# Substitutions in a nanobody designed against Fis

The target was the DNA-binding protein Fis from Pirellulaceae.

Target sequence (possibly a single domain): MQPPNDVSQSSSAKKERNPSSQTPESSERAPWETALIQEIQQLLNDDSEIILDEIHERVDRVLFDHVLTECGGNISEASKRLGISRPTLRNRVRQLG

Starting nanobody (numbered sequentially, not by an antibody scheme): QVQLVESGGGLVQAGGSLRLSCAASGYTDDILKMGWYRQAPGKERELVAGIFLTIGVTYYADSVKGRFTISRDNAKNTVYLQMNSLKPEDTAVYYCAAPLWDDSGTVYWGQGTQVTVSS

Backbone model:
Amino acid sequence: MQPPNDVSQSSSAKKERNPSSQTPESSERAPWETALIQEIQQLLNDDSEIILDEIHERVDRVLFDHVLTECGGNISEASKRLGISRPTLRNRVRQLG
Amino acid sequence: QVQLVESGGGLVQAGGSLRLSCAASGYTDDILKMGWYRQAPGKERELVAGIFLTIGVTYYADSVKGRFTISRDNAKNTVYLQMNSLKPEDTAVYYCAAPLWDDSGTVYWGQGTQVTVSS
């Protein structure tokens, strides 16, 4: 027995598997991706040899800033939401300072 | 081992402003964050605002968002609480707090400073 495809078209969740394979890279890039590429290009222009670490640090700072703020500074709740252990989060927060 | 010295409390009319300061001294390397709690008569002590010293992240109780701003001066080991648009319900003793890096519940507290907002 198979579900009929025709009946659910009106609800119109086009959940085909992948718009990503059809997306032209430059015309459909999200604004945050454009900003990230600009930072990467800046590092390339500066001849940085540690771009991976520099980008990860910048991303981690934004991520932890937002999640810690939303959690009211609660390390236990933030670590749960971030999917990392409390000691790992504390170490990351210390290192980013 | 850590001493916290608060200042800046006082009496102010509703709608007014006050700025609290908390200076930390002693062995401060293990302080994770600093912040302010308050306790009104007959109520439990509640969080007001805090700041993580290393990363600079701030957080606020809902009742003070948009009115209070916490900040830090790392050179002086001092945090500040700018309190604007004060309301009578902000009347309380305000305590500076500095939790340690562990979750044991060990927290250094200041002596408290009274803030009274008259209507």

All structures and binding effects described here were predicted by computation, and none was measured.

## V57T

V57T, in CDR2, was predicted to strengthen binding. The starting nanobody had no reliable placement on the target, whereas the new Thr57 hydrogen-bonded to target Asp65 and lay against Asp65, Leu68 and Thr69. Threonine resembles valine in shape but carries a hydroxyl, which probably suited this partly acidic helix surface. The variant became the working design.

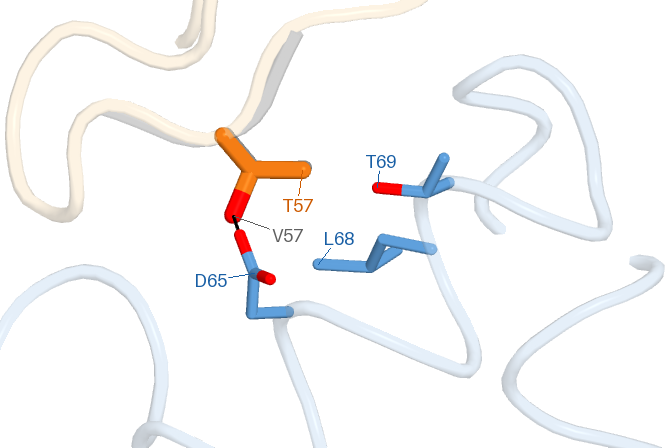
V57T near target Asp65, Leu68 and Thr69, with the old side chain gray, the new one orange and target residues blue. In every panel, a dashed line is a polar contact in that particular model; the text counts only contacts that most of the models share.

## D102L

D102L, in CDR3, was strongly disfavored by the calculation and was dropped. Asp102 had only grazed target Arg90, yet with leucine the complex could not be modelled with confidence. Losing a negative charge near the arginine may have mattered.

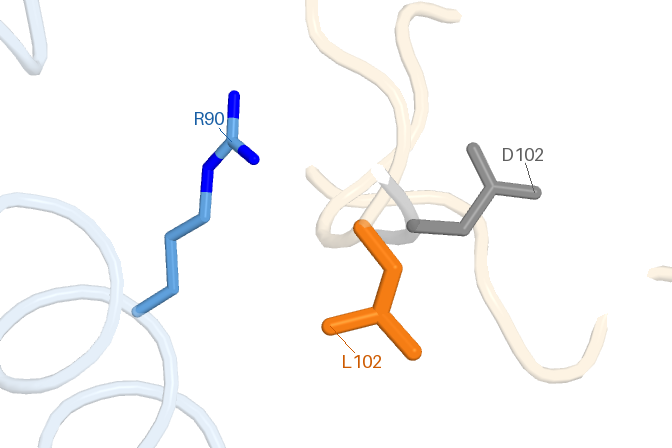
D102L near target Arg90, superposed on the earlier pose.

## I55Y + Y59N

The CDR2 pair I55Y + Y59N greatly underperformed in silico and was rejected. Binder Ile55 had rested on the hydrophobic Val93 and Leu96 of the target, and Tyr59 on its loop residues Gly72 and Gly73. The variant had no dependable binding mode, and either substitution could have been responsible.

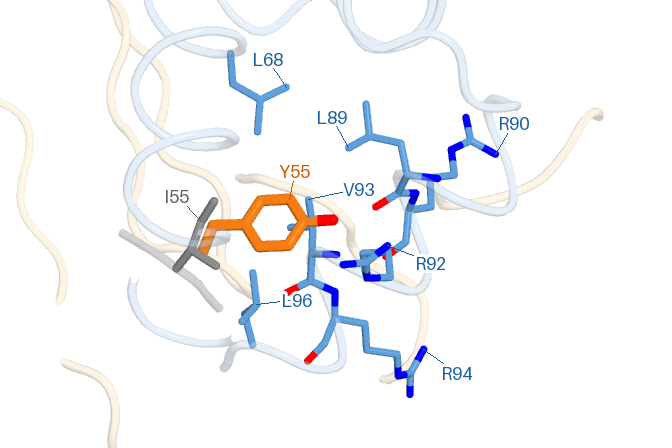
I55Y near target Val93, Leu96 and surrounding residues, superposed on the earlier pose.

## T57Y + Y59Q

T57Y + Y59Q was far inferior by the score and was not kept. It replaced both the CDR2 threonine bonded to target Asp65 and the ring covering Gly72 and Gly73, leaving the nanobody's placement uncertain. The two effects could not be separated.

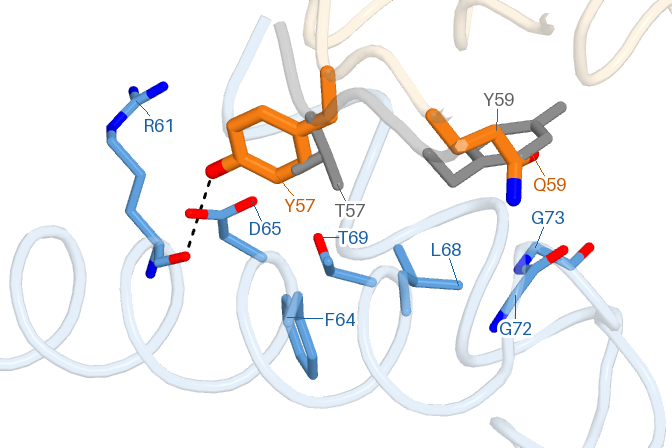
T57Y + Y59Q near target Asp65, Leu68, Thr69, Gly72 and Gly73.

## T58A + Y59T

Predicted binding diminished sharply with T58A + Y59T, which was discarded. Binder Thr58 had formed a backbone hydrogen bond to target Thr69, but no convincing complex emerged for the variant. Because alanine retains the backbone groups, loss of the neighboring Tyr59 ring was a plausible, though unisolated, cause.

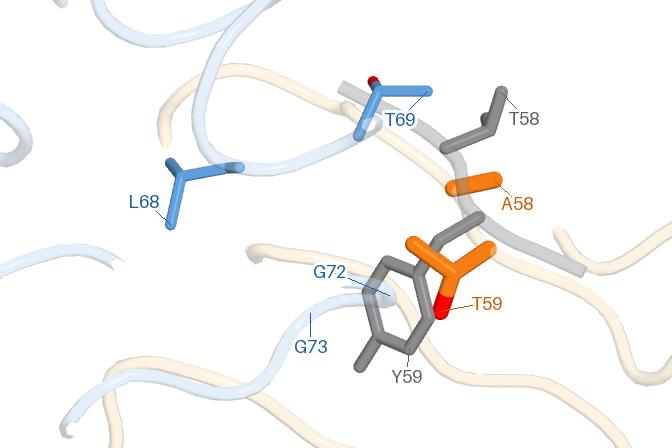
T58A + Y59T near target Leu68, Thr69, Gly72 and Gly73.

## T54A + P99E

T54A + P99E outperformed the working design in silico and replaced it. In CDR2, Thr54 had hydrogen-bonded to the backbone of target Val93 and pressed against Arg94 and Gly97, residues that the smaller Ala54 only brushed. In CDR3, Pro99 had made no consistent contact, whereas Glu99 formed a salt bridge with target Arg90.

Binder Leu32 also came to rest on Arg90, while Asp103 lost its salt bridge to that arginine and Thr57 lost contact with target Leu68. The gain may have reflected this rearrangement, but neither substitution could be credited alone.

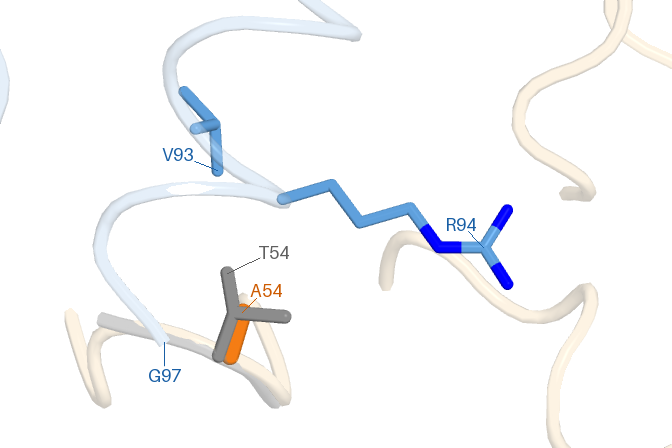
T54A near target Val93, Arg94 and Gly97.

## I55F + L100G

I55F + L100G was predicted to weaken binding and was set aside. The nanobody adopted a different pose, in which Phe55 kept the contacts of Ile55 with target Val93 and Leu96 and also reached Arg61, Asp65 and Gly97. In CDR3, Leu100 had skimmed target Arg90, while Gly100 skimmed Ile75. Broader contact by the aromatic ring thus brought no net gain alongside the more flexible glycine.

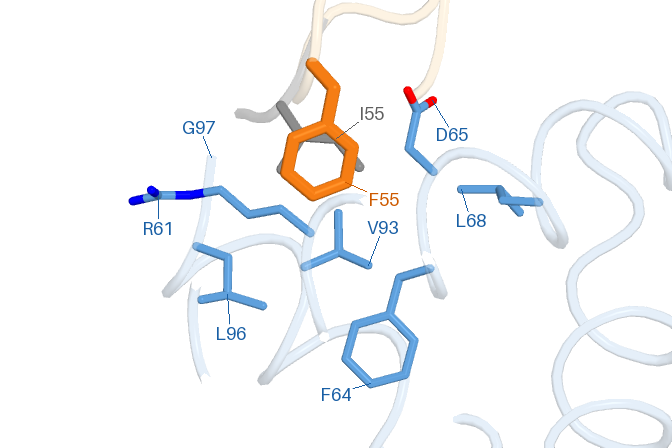
I55F near target Arg61, Asp65, Val93, Leu96 and Gly97.

## D29N + T58I

The calculation disfavored D29N + T58I, so the working design stood. In CDR1, Asn29 preserved the backbone hydrogen bond from Asp29 to target Arg94, and in CDR2, Ile58 touched target Thr69 as lightly as Thr58 now did. These contacts did not explain the decline, although removing a negative charge near Arg94 may have contributed.

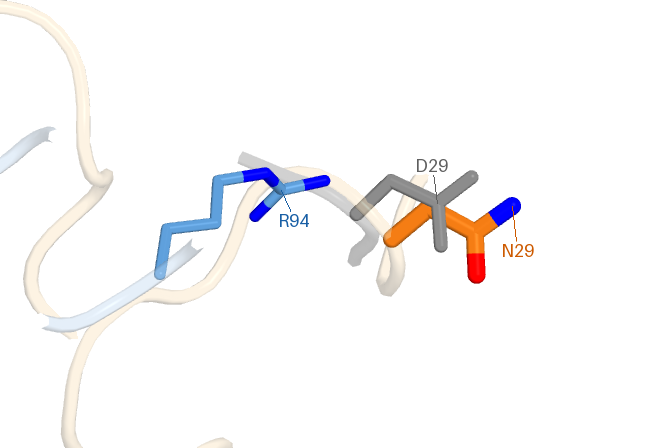
D29N near target Arg94.

## K33W

K33W, in CDR1, was predicted to diminish binding severely and was abandoned. Lys33 had hydrogen-bonded to the backbone of target Gly73, and with tryptophan no credible pose was found. A slender, flexible amine donor probably reached this loop more easily than a rigid indole.

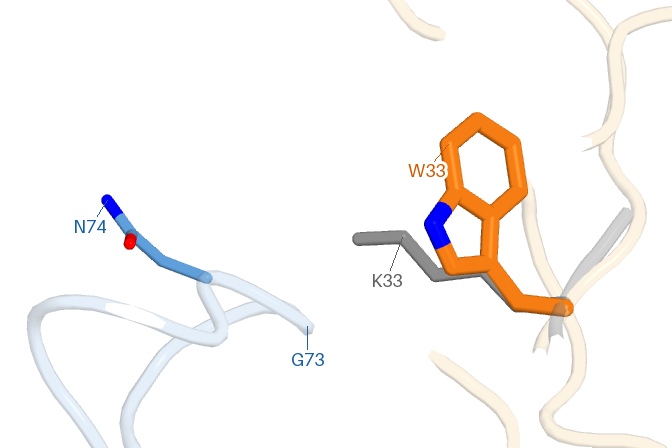
K33W near target Gly73 and Asn74.

## F52W

F52W, in CDR2, underperformed by a wide margin in silico and was not adopted. Like Phe52, Trp52 sat on target Leu68, Gly73 and Ile75, and it added a hydrogen bond to the Gly72 backbone. Binder Lys33 gained packing against Gly73 and Ile75, as did Ala54 against Val93, but Glu99 lost its salt bridge to Arg90. The larger ring may have shifted the interface, though the contacts did not account for so large a loss.

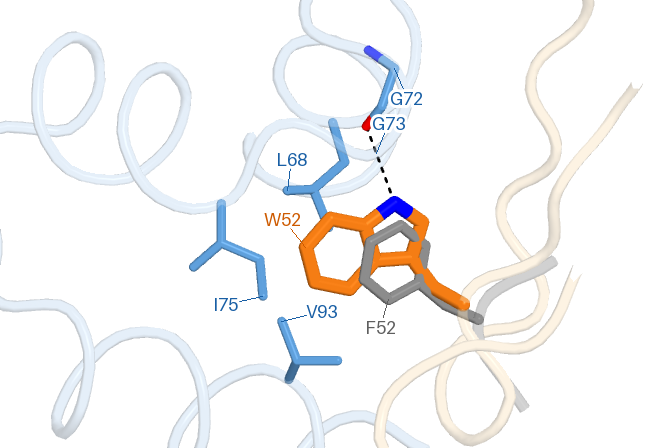
F52W near target Leu68, Gly72, Gly73, Ile75 and Val93.

## Y59T

On its own, Y59T was much inferior by the score and was rejected. Binder Tyr59 had spanned target Gly72 and Gly73, whereas Thr59 reached only Gly72. Glycines leave the backbone exposed, and a flat ring probably covered that surface better than a short, branched side chain.

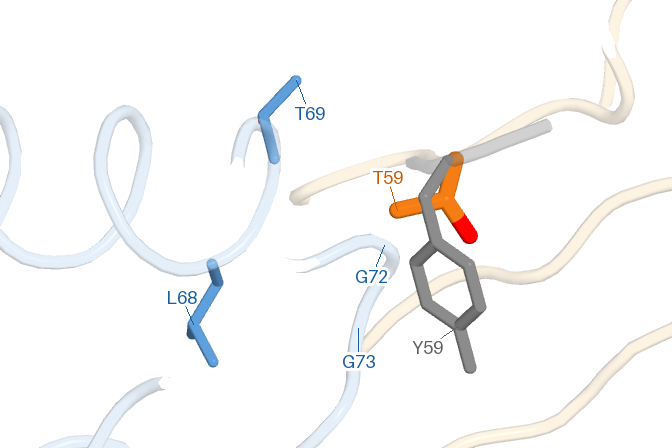
Y59T near target Leu68, Thr69, Gly72 and Gly73.

## W101Y

W101Y, in CDR3, was predicted to boost binding and was carried forward. Tyr101 lay against target Arg90 and Arg94 as Trp101 had, and Asp30 in CDR1 gained a salt bridge with Arg94. Aromatic rings stack well with arginine, and the smaller one may have preserved this packing while letting the aspartate approach.

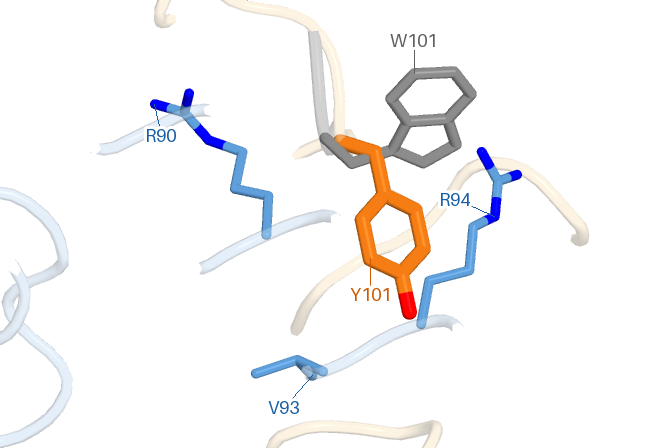
W101Y near target Arg90, Val93 and Arg94.

## Y59R

Y59R was predicted to weaken binding greatly and was dropped. Without the CDR2 tyrosine over target Gly72 and Gly73, the nanobody had no well-defined placement. Arginine is long enough to reach the loop, so the result suggested that length could not stand in for the ring.

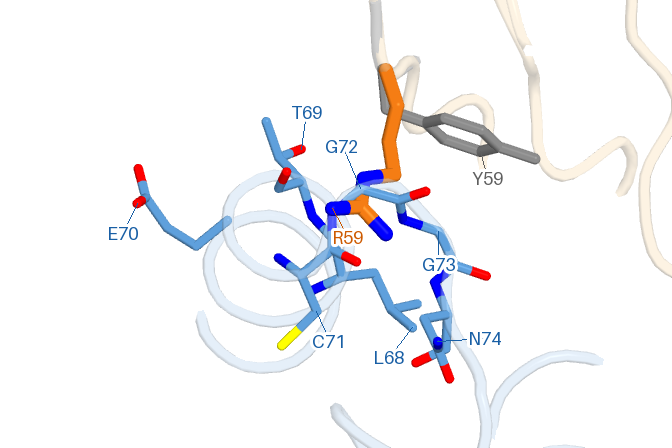
Y59R near target Gly72, Gly73 and surrounding residues, superposed on the earlier pose.

## L32Y + Y59A

L32Y + Y59A was heavily disfavored by the calculation and was discarded. Leu32 in CDR1 had nestled against target Ile75, Arg90 and Val93, and the variant gave no trustworthy complex. Tyrosine may have crowded that site, but stripping the ring from binder position 59 could have sufficed.

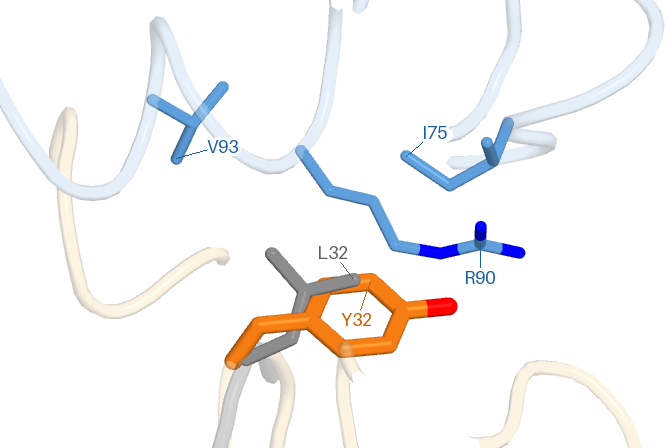
L32Y near target Ile75, Arg90 and Val93, superposed on the earlier pose.

## A54F + Y59L

The CDR2 pair A54F + Y59L fell far below the working design by the score and was not retained. Ala54 had sat against target Val93 and Tyr59 against the glycine loop, but the variant could not be placed reliably. The result matched the other losses of Tyr59, so the effect of Phe54 remained unknown.

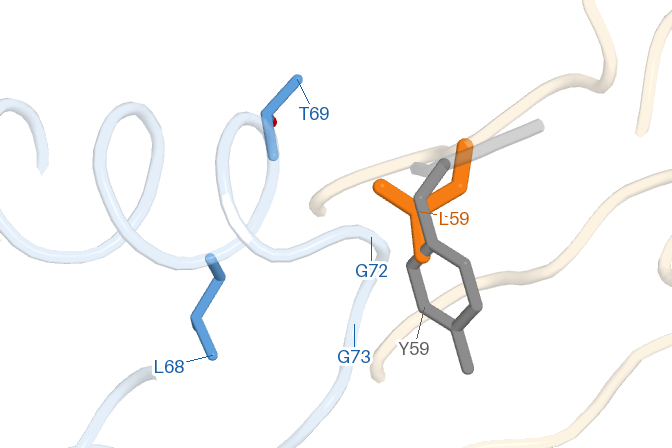
Y59L near target Leu68, Thr69, Gly72 and Gly73.

## E99W

E99W, in CDR3, underperformed in silico and was set aside. In the current working design Glu99 no longer held a persistent target contact, and Trp99 made none either. Binder Thr57 regained contact with target Leu68, which did not explain the decline.

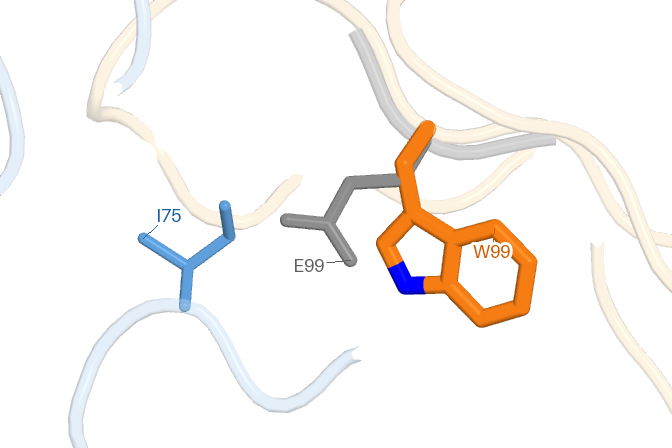
E99W near target Ile75.

## F52V + D103S

F52V + D103S was predicted to diminish binding and was rejected. Binder Val52 gave up the packing of Phe52 on target Leu68, Gly73 and Ile75, and merely grazed Val93. In CDR3, Asp103 had regained its salt bridge with target Arg90, whereas Ser103 only brushed Arg86 and Arg90.

Binder Thr58 also lost its backbone hydrogen bond to Thr69. New contacts of Ile55 with target Phe64 and of Thr57 with Leu68 apparently did not compensate, and the loss could not be assigned to either substitution.

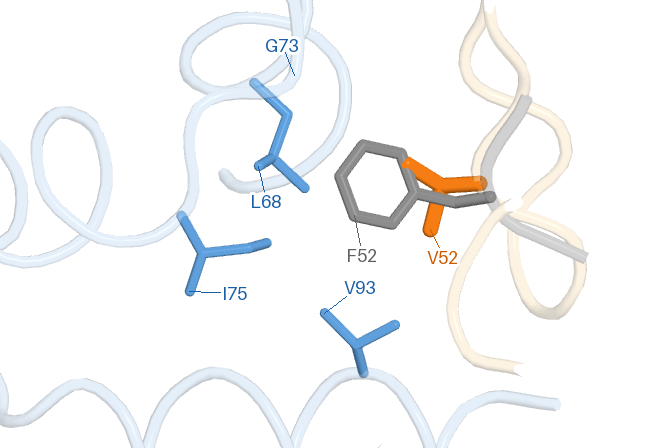
F52V near target Leu68, Gly73, Ile75 and Val93.

## E99I

E99I was markedly inferior by the score and was not kept. Although binder Glu99 had no lasting target contact, the isoleucine variant lacked a reliable pose. Together with E99W, this suggested an indirect role for glutamate, perhaps through its charge or the shape of CDR3.

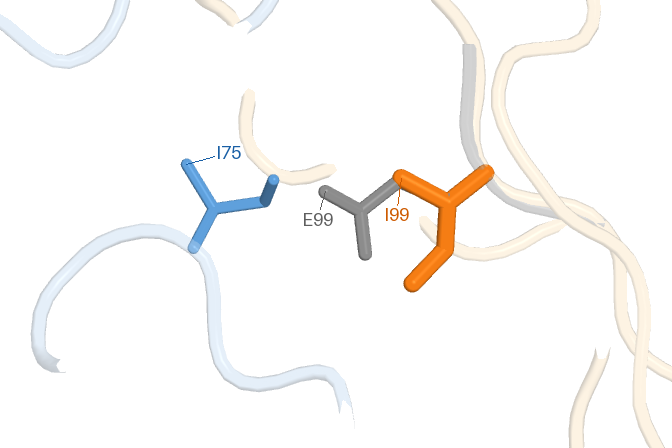
E99I near target Ile75, superposed on the earlier pose.

## The final design

The best design combined T54A, V57T, P99E and W101Y. It was far superior to the start by the score, and its interface was predicted with moderate confidence.

Final sequence: QVQLVESGGGLVQAGGSLRLSCAASGYTDDILKMGWYRQAPGKERELVAGIFLAIGTTYYADSVKGRFTISRDNAKNTVYLQMNSLKPEDTAVYYCAAELYDDSGTVYWGQGTQVTVSS

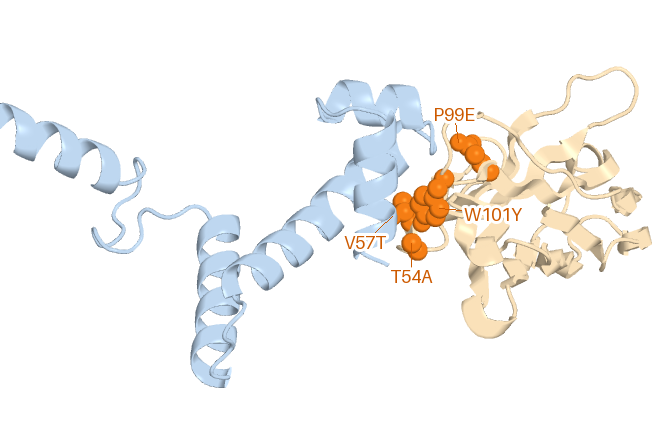
The final complex, with the target pale blue, the binder pale orange and side chains that differ from the start as orange spheres.

## What the predictions favored

At the target's glycine loop, the predictions favored a flat ring and a flexible donor, with binder Tyr59 over Gly72 and Gly73 and Lys33 bonded to the Gly73 backbone. On the adjacent helix they favored a small hydroxyl side chain, Thr57, at target Asp65, beside the backbone bond from binder Thr58 to Thr69.

The target's hydrophobic surface of Leu68, Ile75, Val93 and Leu96 was covered by the nonpolar binder residues Leu32, Phe52, Ala54 and Ile55. Target Arg90 and Arg94 were best met by acids and a modest aromatic ring: Asp103 paired with Arg90, Asp30 paired with Arg94, and Tyr101 lay against both, while Asp29 added a backbone bond to Arg94.

The calculations argued against replacing Tyr59, although no other aromatic residue was tried there. They also disfavored tryptophan at binder positions 33 and 52, and hydrophobic replacements for Glu99 or Asp102, even though those acids made little direct contact.